Scientist: The target is a Mor transcription activator family protein from Eubacteriales.

Target sequence: MSYISAEKVLPTELINQIHKYVSGECLYIPVMHKKRKVWGMKSGYRQELDIRDSNIFALHQKGISVSELSEKYFLSEKSIYRIISKMSSIM

Starting minibinder sequence: NSPYVIIAGIATEAAAELIELAGDPENDPEEVLSLLEQFEYVLEKLLKKLRRDERNGGRDSERLKRDRRNAIEAVEILLEEAREEIKKVMAQQ

Modelled complex:
Amino acid sequence: MSYISAEKVLPTELINQIHKYVSGECLYIPVMHKKRKVWGMKSGYRQELDIRDSNIFALHQKGISVSELSEKYFLSEKSIYRIISKMSSIM
Amino acid sequence: NSPYVIIAGIATEAAAELIELAGDPENDPEEVLSLLEQFEYVLEKLLKKLRRDERNGGRDSERLKRDRRNAIEAVEILLEEAREEIKKVMAQQ
């Protein structure tokens, strides 16, 4: 399942609204947590990213193209190459 | 407000929030980088959609054409800013 929750970080909510607009959905102003919103990252987000990056690397090693990974993970090809390079240096 | 004004406002607010996160040294730079990369991707898609609307919208009102052009220009600026912020975050690692 998705490793990013659309409702846990305010920038993620805004990014999701842009995705929805691009997909042809109706615009809807997100609910803003003006006085109680935590503006930082949620607990455990770094671990979710580590898992995402490991999966990207493993799929690439199995022959999945950077272009396909870009579409699957909603990241530019440049970002996918960065992740692959990072994971290669760790191994 | 037209959908173009609304979406440009959402993109502008997202950029402001991300720049604020990137400027806080207590935030994990890898987490900030991931959010910036996701934002860059979605801005690229938004810009493509807006440019397609411009090509297809010759019959739109002058107000709507202006709002759309303004949104395109705003998104182009935000995309460049996101890319520069990514460079800055990467250079700090």

Colleague: Every structure and outcome here is computed, not measured, and each effect comes from comparing predicted interfaces.

Scientist: What does mutating the binder's Ile6 to Phe do?

Colleague: It ranks about level, so the starting design remains the incumbent. Ile6, in the first helix, rests against the target's Leu27, while Phe only grazes Leu27 and Tyr28. The larger ring seems to find nothing useful to fill.

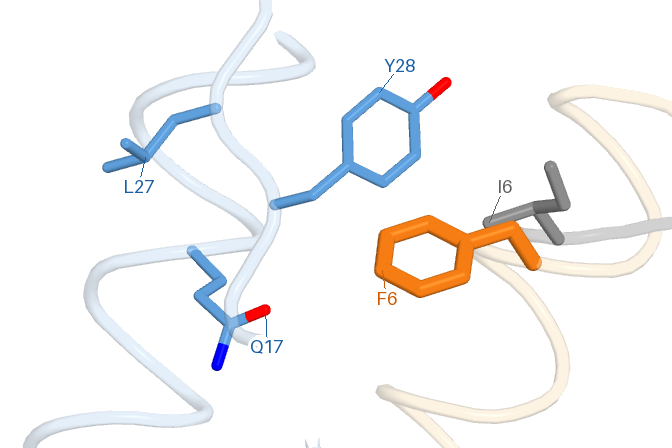
Ile6 to Phe near the target's Gln17, Leu27 and Tyr28, with the old side chain gray, the new one orange and target residues blue. In every panel, a dashed line is a polar contact in that particular model; the text follows the consensus of the predictions, so the two can differ.

Scientist: And Leu33 to Asp, in the binder's second helix?

Colleague: Predicted affinity is far lower. Leu33 lies against the target's Arg82, and with Asp the model finds no reliable binding arrangement. An acid beside arginine sounds attractive, but this spot may need leucine's nonpolar surface, and Asp also suits helices poorly.

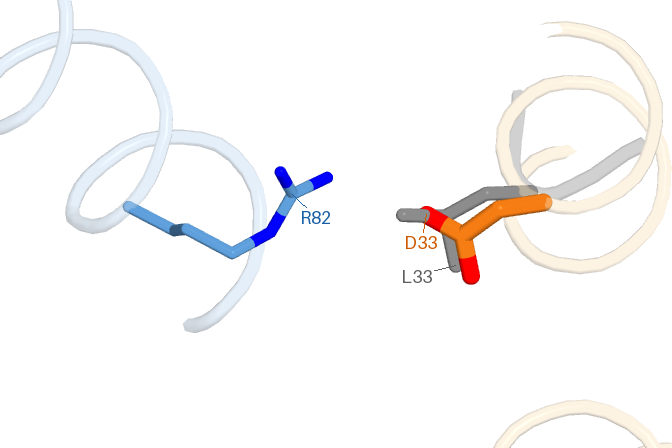
Leu33 to Asp, shown with the target's Arg82.

Scientist: What about Glu40 to Asn, on that same helix?

Colleague: The mutant ranks lower. Glu40 only brushes the target's Ser76 and Ser79, and Asn just reaches Ser76. The binder's Glu37 also loses its hydrogen bond to Ser79, so the cost may be indirect.

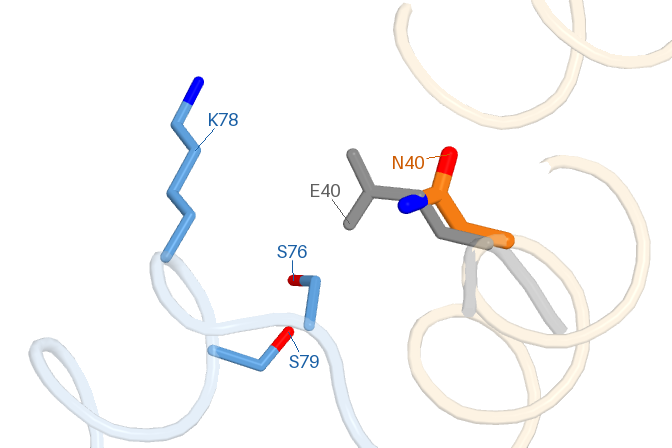
Glu40 to Asn beside the target's Ser76, Lys78 and Ser79.

Scientist: How does Val42 to Ala fare?

Colleague: It is predicted to bind better and becomes the incumbent. Like Val, Ala sits against the target's Ile18 and His19. The binder's Phe39 now reaches Ile18 and its Tyr41 reaches Ser76, although its Ile10 leaves Ile18. A smaller side chain probably lets the second helix settle more snugly.

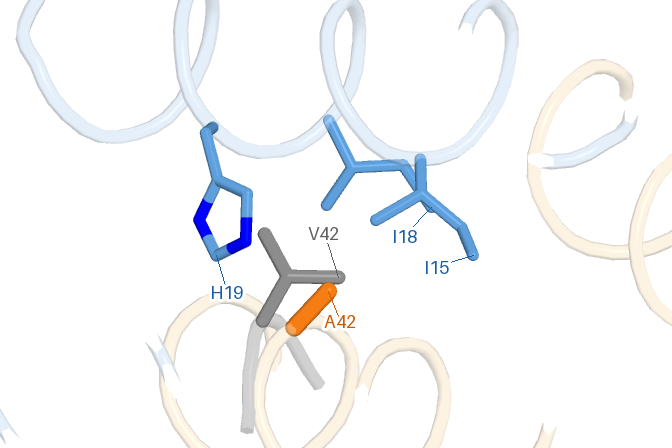
Val42 to Ala with the target's Ile15, Ile18 and His19.

Scientist: With Ala42 in place, what does Tyr41 to Ile do?

Colleague: The modelled interface deteriorates sharply. Tyr41 spans the target's His19, Phe74, Leu75 and Ser76, whereas Ile merely skims Phe74 and Ser76. Farther off, the binder's Asp28 and Glu30 stop packing against the target's Arg46. Hydrophobicity alone apparently cannot replace the ring's reach.

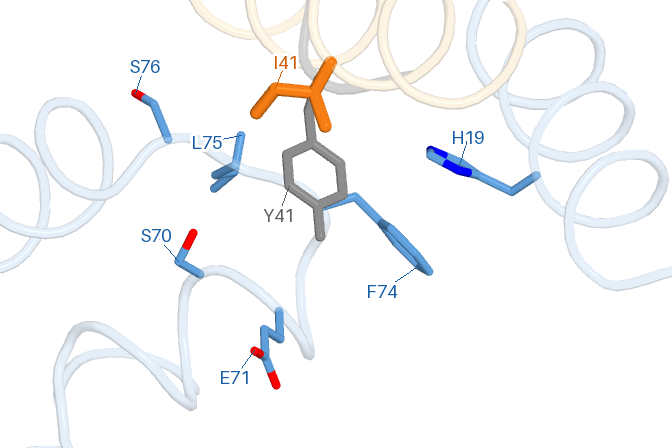
Tyr41 to Ile among the target's His19, Ser70, Glu71, Phe74, Leu75 and Ser76.

Scientist: Back on the first helix, what about Leu18 to Lys?

Colleague: Predicted affinity is lower. Leu18 covers the target's Pro11, but Lys finds no lasting partner and the binder shifts. Its Leu21 picks up the target's Val38, while its Ile7 loses Tyr21 and its Ile10 and Glu13 lose Leu14. A charge likely sits badly on this nonpolar patch.

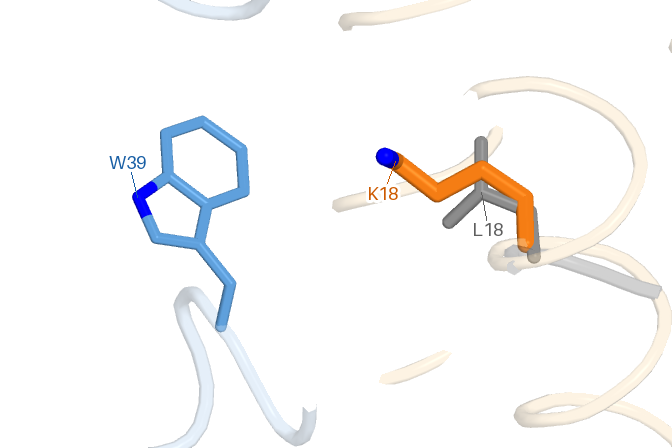
Leu18 to Lys with the target's Trp39, the earlier binder superimposed on the mutant's pose.

Scientist: What happens with Glu37 to Leu?

Colleague: It ranks far lower. Glu37, in the second helix, forms a hydrogen bond to the target's Ser79 and a salt bridge with Arg82. Leu can make neither, and has only glancing contact with those residues and Leu75. The binder's Leu33 also comes off Arg82.

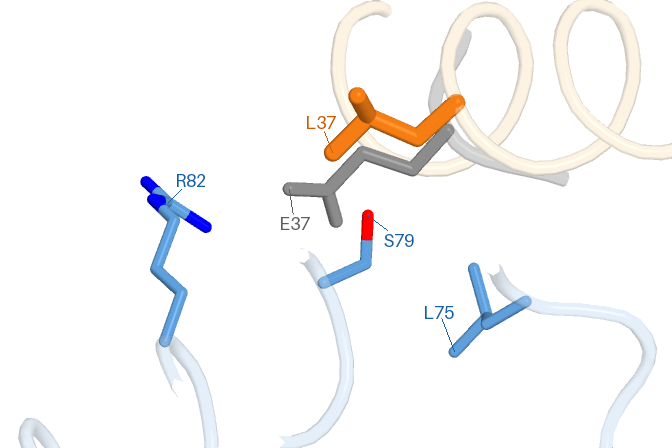
Glu37 to Leu near the target's Leu75, Ser79 and Arg82.

Scientist: And Ile6 to Glu?

Colleague: The modelled interface improves, giving a new incumbent with both Glu6 and Ala42. Ile's packing on the target's Leu27 gives way to a faint touch on Ile29, which doesn't explain the gain. Together with the Phe result, it suggests this position needs no close hydrophobic contact.

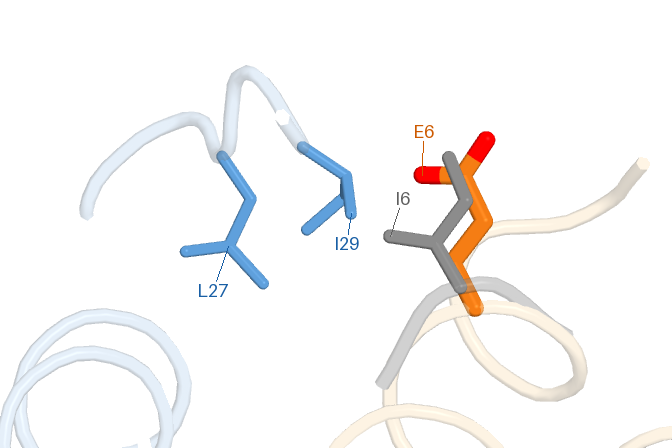
Ile6 to Glu with the target's Leu27 and Ile29.

Scientist: How about Lys49 to Ile, late in the second helix?

Colleague: That mutant is predicted to bind much worse. Lys49 lies along the target's Tyr21 and Val22, while Ile hardly reaches Val22. The binder's Glu37 also loses its packing on Arg82, and its Tyr41 loses Ser76. Lysine's long, flexible chain probably covers surface that a short, branched one cannot.

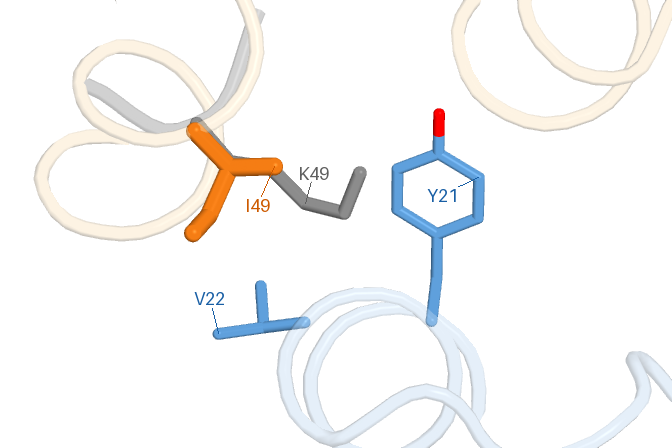
Lys49 to Ile beside the target's Tyr21 and Val22.

Scientist: Near the start of that helix, what does Glu31 to Leu do?

Colleague: It ranks lower. Glu31 nestles among the target's Met41, Tyr45, Arg46 and Leu49, and hydrogen bonds to the backbone of Arg46. Leu keeps much of the packing but loses Met41 and that bond, and the binder's Leu35 and Gln38 lose their hold on Tyr45. The site seems to want a hydrogen bond acceptor as well as a good fit.

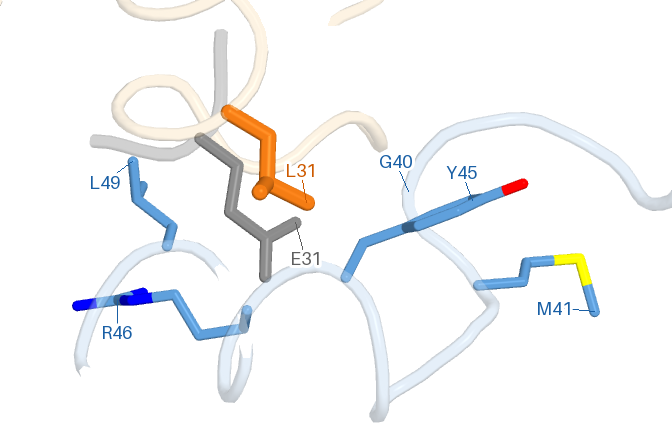
Glu31 to Leu among the target's Gly40, Met41, Tyr45, Arg46 and Leu49.

Scientist: One turn along, what about Leu35 to Trp?

Colleague: The modelled interface deteriorates. Leu35 fits among the target's Leu10, Pro11, Met41 and Tyr45. Trp contacts Gly40 and Tyr45, even hydrogen bonding to the latter, but gives up the others. The new bond apparently doesn't repay the lost nonpolar fit.

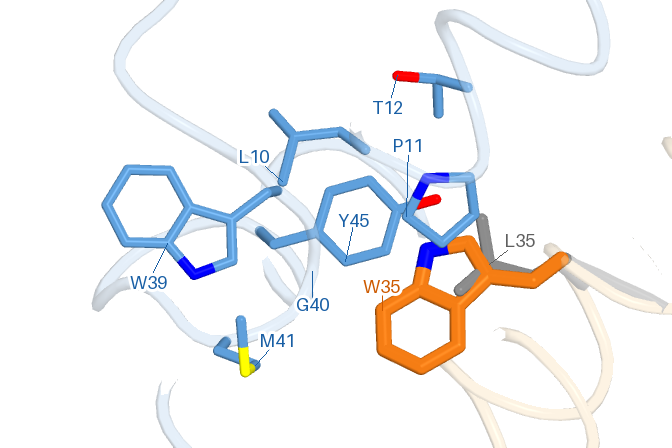
Leu35 to Trp with the target's Leu10, Pro11, Thr12, Trp39, Gly40, Met41 and Tyr45.

Scientist: What comes of Tyr41 to Pro?

Colleague: Predicted affinity is much lower. Of the tyrosine's partners on the target, Pro keeps only Leu75, and the binder's Leu33 and Glu37 stop packing against Arg82. As with Ile, the missing ring is a likely cause, and proline may also distort the helix.

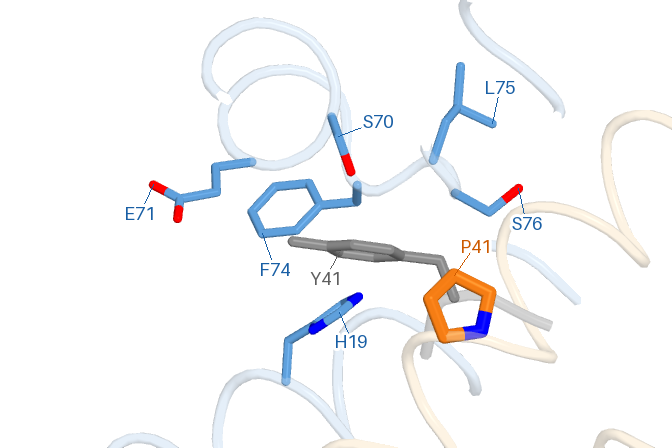
Tyr41 to Pro among the target's His19, Ser70, Glu71, Phe74, Leu75 and Ser76.

Scientist: And next door, Ala42 to Leu?

Colleague: This ranks far below the incumbent. Leu contacts the target's Ile15 and His19, where Ala meets Ile18 and His19. The binder's Ser34 gains a hydrogen bond to Tyr45, but its Tyr41 loses His19 and Ser76. With Ala ahead of both Val and Leu, I infer that bulk here displaces the neighboring tyrosine.

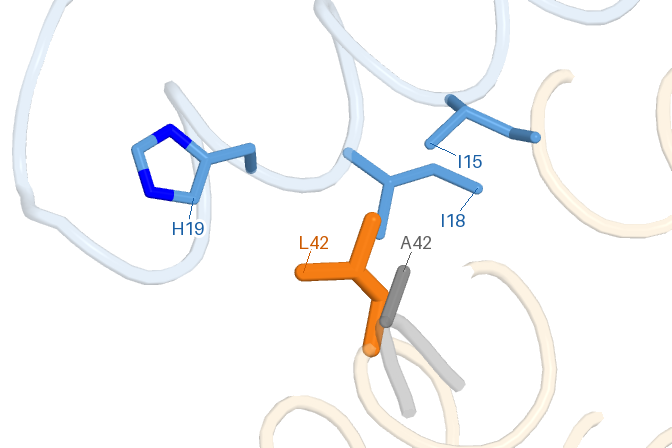
Ala42 to Leu with the target's Ile15, Ile18 and His19.

Scientist: What does Glu31 to Arg give?

Colleague: It is predicted to bind far worse. Glu's packing and its bond to the backbone of the target's Arg46 give way to a complex the model cannot place with confidence. Like Leu, the Arg side chain cannot accept that bond, and it brings extra length and positive charge near Arg46, which may explain the steeper drop.

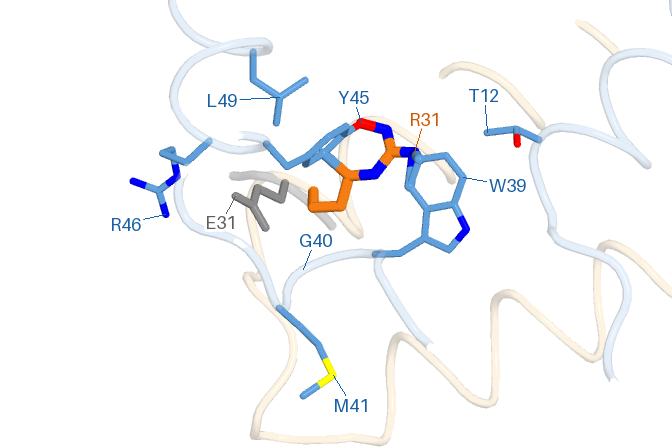
Glu31 to Arg near the target's Thr12, Trp39, Gly40, Met41, Tyr45, Arg46 and Leu49.

Scientist: How does Leu46 to Asp fare, in the second helix?

Colleague: Predicted affinity is far lower. Leu46 presses into the target's Ile18, Tyr21 and Val22, and with Asp no dependable pose emerges. Burying a charge against such a hydrophobic surface is probably too costly.

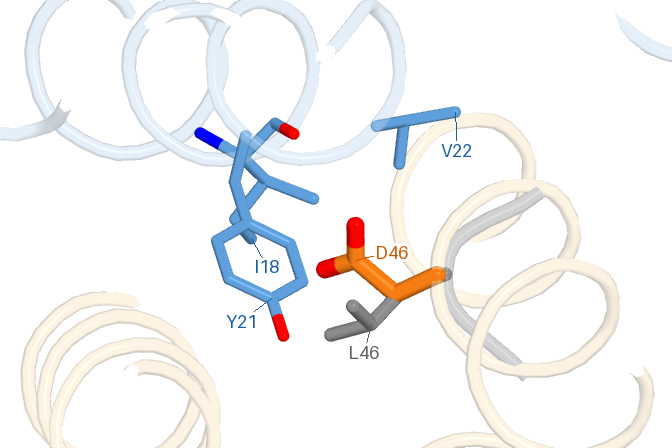
Leu46 to Asp with the target's Ile18, Tyr21 and Val22, the mutant superimposed on the earlier design's pose.

Scientist: What about Glu40 to Phe?

Colleague: The modelled interface deteriorates badly. Glu's light touch on the target's Ser76 and Ser79 disappears, Phe makes no stable contact, and the binder moves. Its Glu37 stops packing on Ser79 and Arg82, and its Met90, in the third helix, leaves Arg82. Both Asn and Phe disturb Glu37, so Glu40 may help keep that neighbor in position.

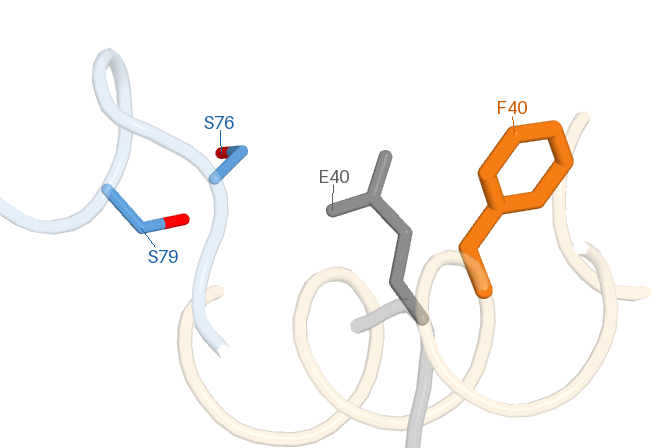
Glu40 to Phe beside the target's Ser76 and Ser79.

Scientist: And Glu30 to Ala, early in the second helix?

Colleague: The mutant ranks much lower. Glu30 forms salt bridges with the target's Arg82 and Lys86, despite lying near the like-charged Asp53. Ala still touches Arg46 and removes that repulsion, but the bridges go, and they appear to matter more.

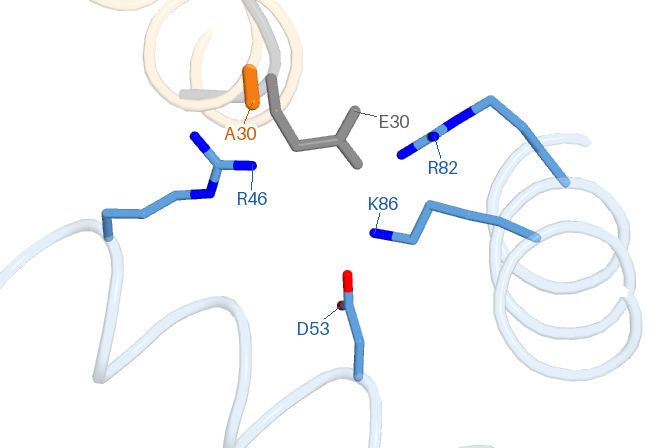
Glu30 to Ala with the target's Arg46, Asp53, Arg82 and Lys86.

Scientist: What does Glu37 to Leu do now that the binder carries Glu6?

Colleague: Again it is predicted to bind much worse. Here Glu37 has no hydrogen bond to the target's Ser79, but still packs there and pairs with Arg82. Leu only brushes both, and the binder's Glu30 loses its own bridge to Arg82. That points to charge pairing as the main loss.

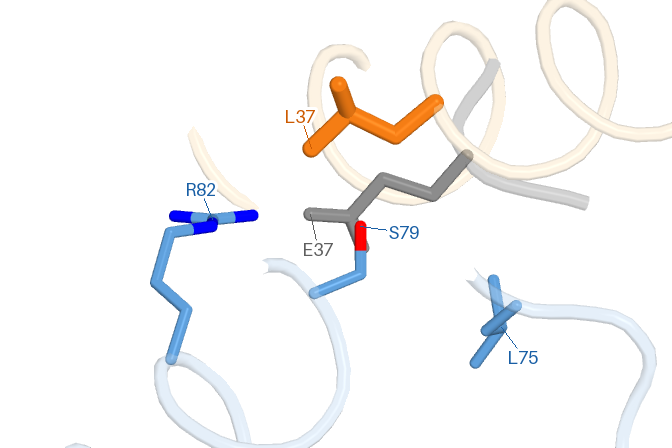
Glu37 to Leu in the binder carrying Glu6, near the target's Leu75, Ser79 and Arg82.

Scientist: Which design comes out best overall?

Colleague: The incumbent carrying Val42 to Ala and Ile6 to Glu. It ranks far above the start, and its interface is predicted with confidence.

Final sequence: NSPYVEIAGIATEAAAELIELAGDPENDPEEVLSLLEQFEYALEKLLKKLRRDERNGGRDSERLKRDRRNAIEAVEILLEEAREEIKKVMAQQ

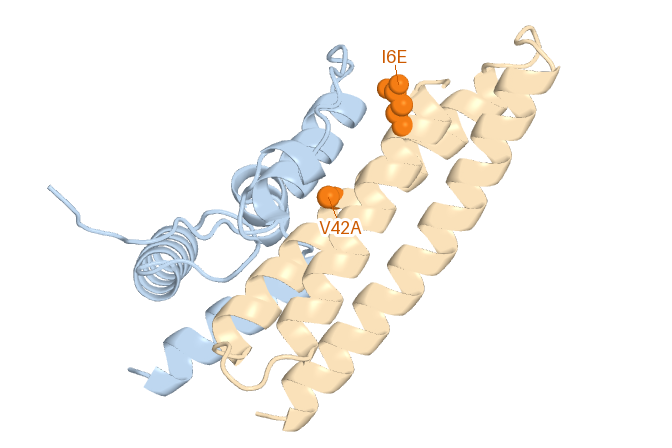
The whole final complex, with the target pale blue, the binder pale orange and side chains that differ from the start as orange spheres.

Scientist: So what does this target want from a binder?

Colleague: The predictions favor an interface carried mainly by the second helix, with acids at its start. Binder Glu30 and Glu37 pair with the target's Arg82, Glu30 also with Lys86, and Glu31 accepts a hydrogen bond from the backbone of Arg46. Glu40 is worth keeping despite its slight contact.

They also favor well-fitted nonpolar surface: binder Leu18 on the target's Pro11, Leu33 on Arg82, Leu35 between Pro11 and Tyr45, and Leu46 on Ile18, Tyr21 and Val22. Binder position 41 prefers tyrosine's broad ring, 42 a small residue like Ala, and 49 a long chain like Lys, while 6 does best with Glu among the residues tried.

They count against charges at binder positions 18, 33 and 46, extra bulk at 35 and 42, shorter side chains at 41 and 49, and replacing the glutamates at 30, 31, 37 or 40.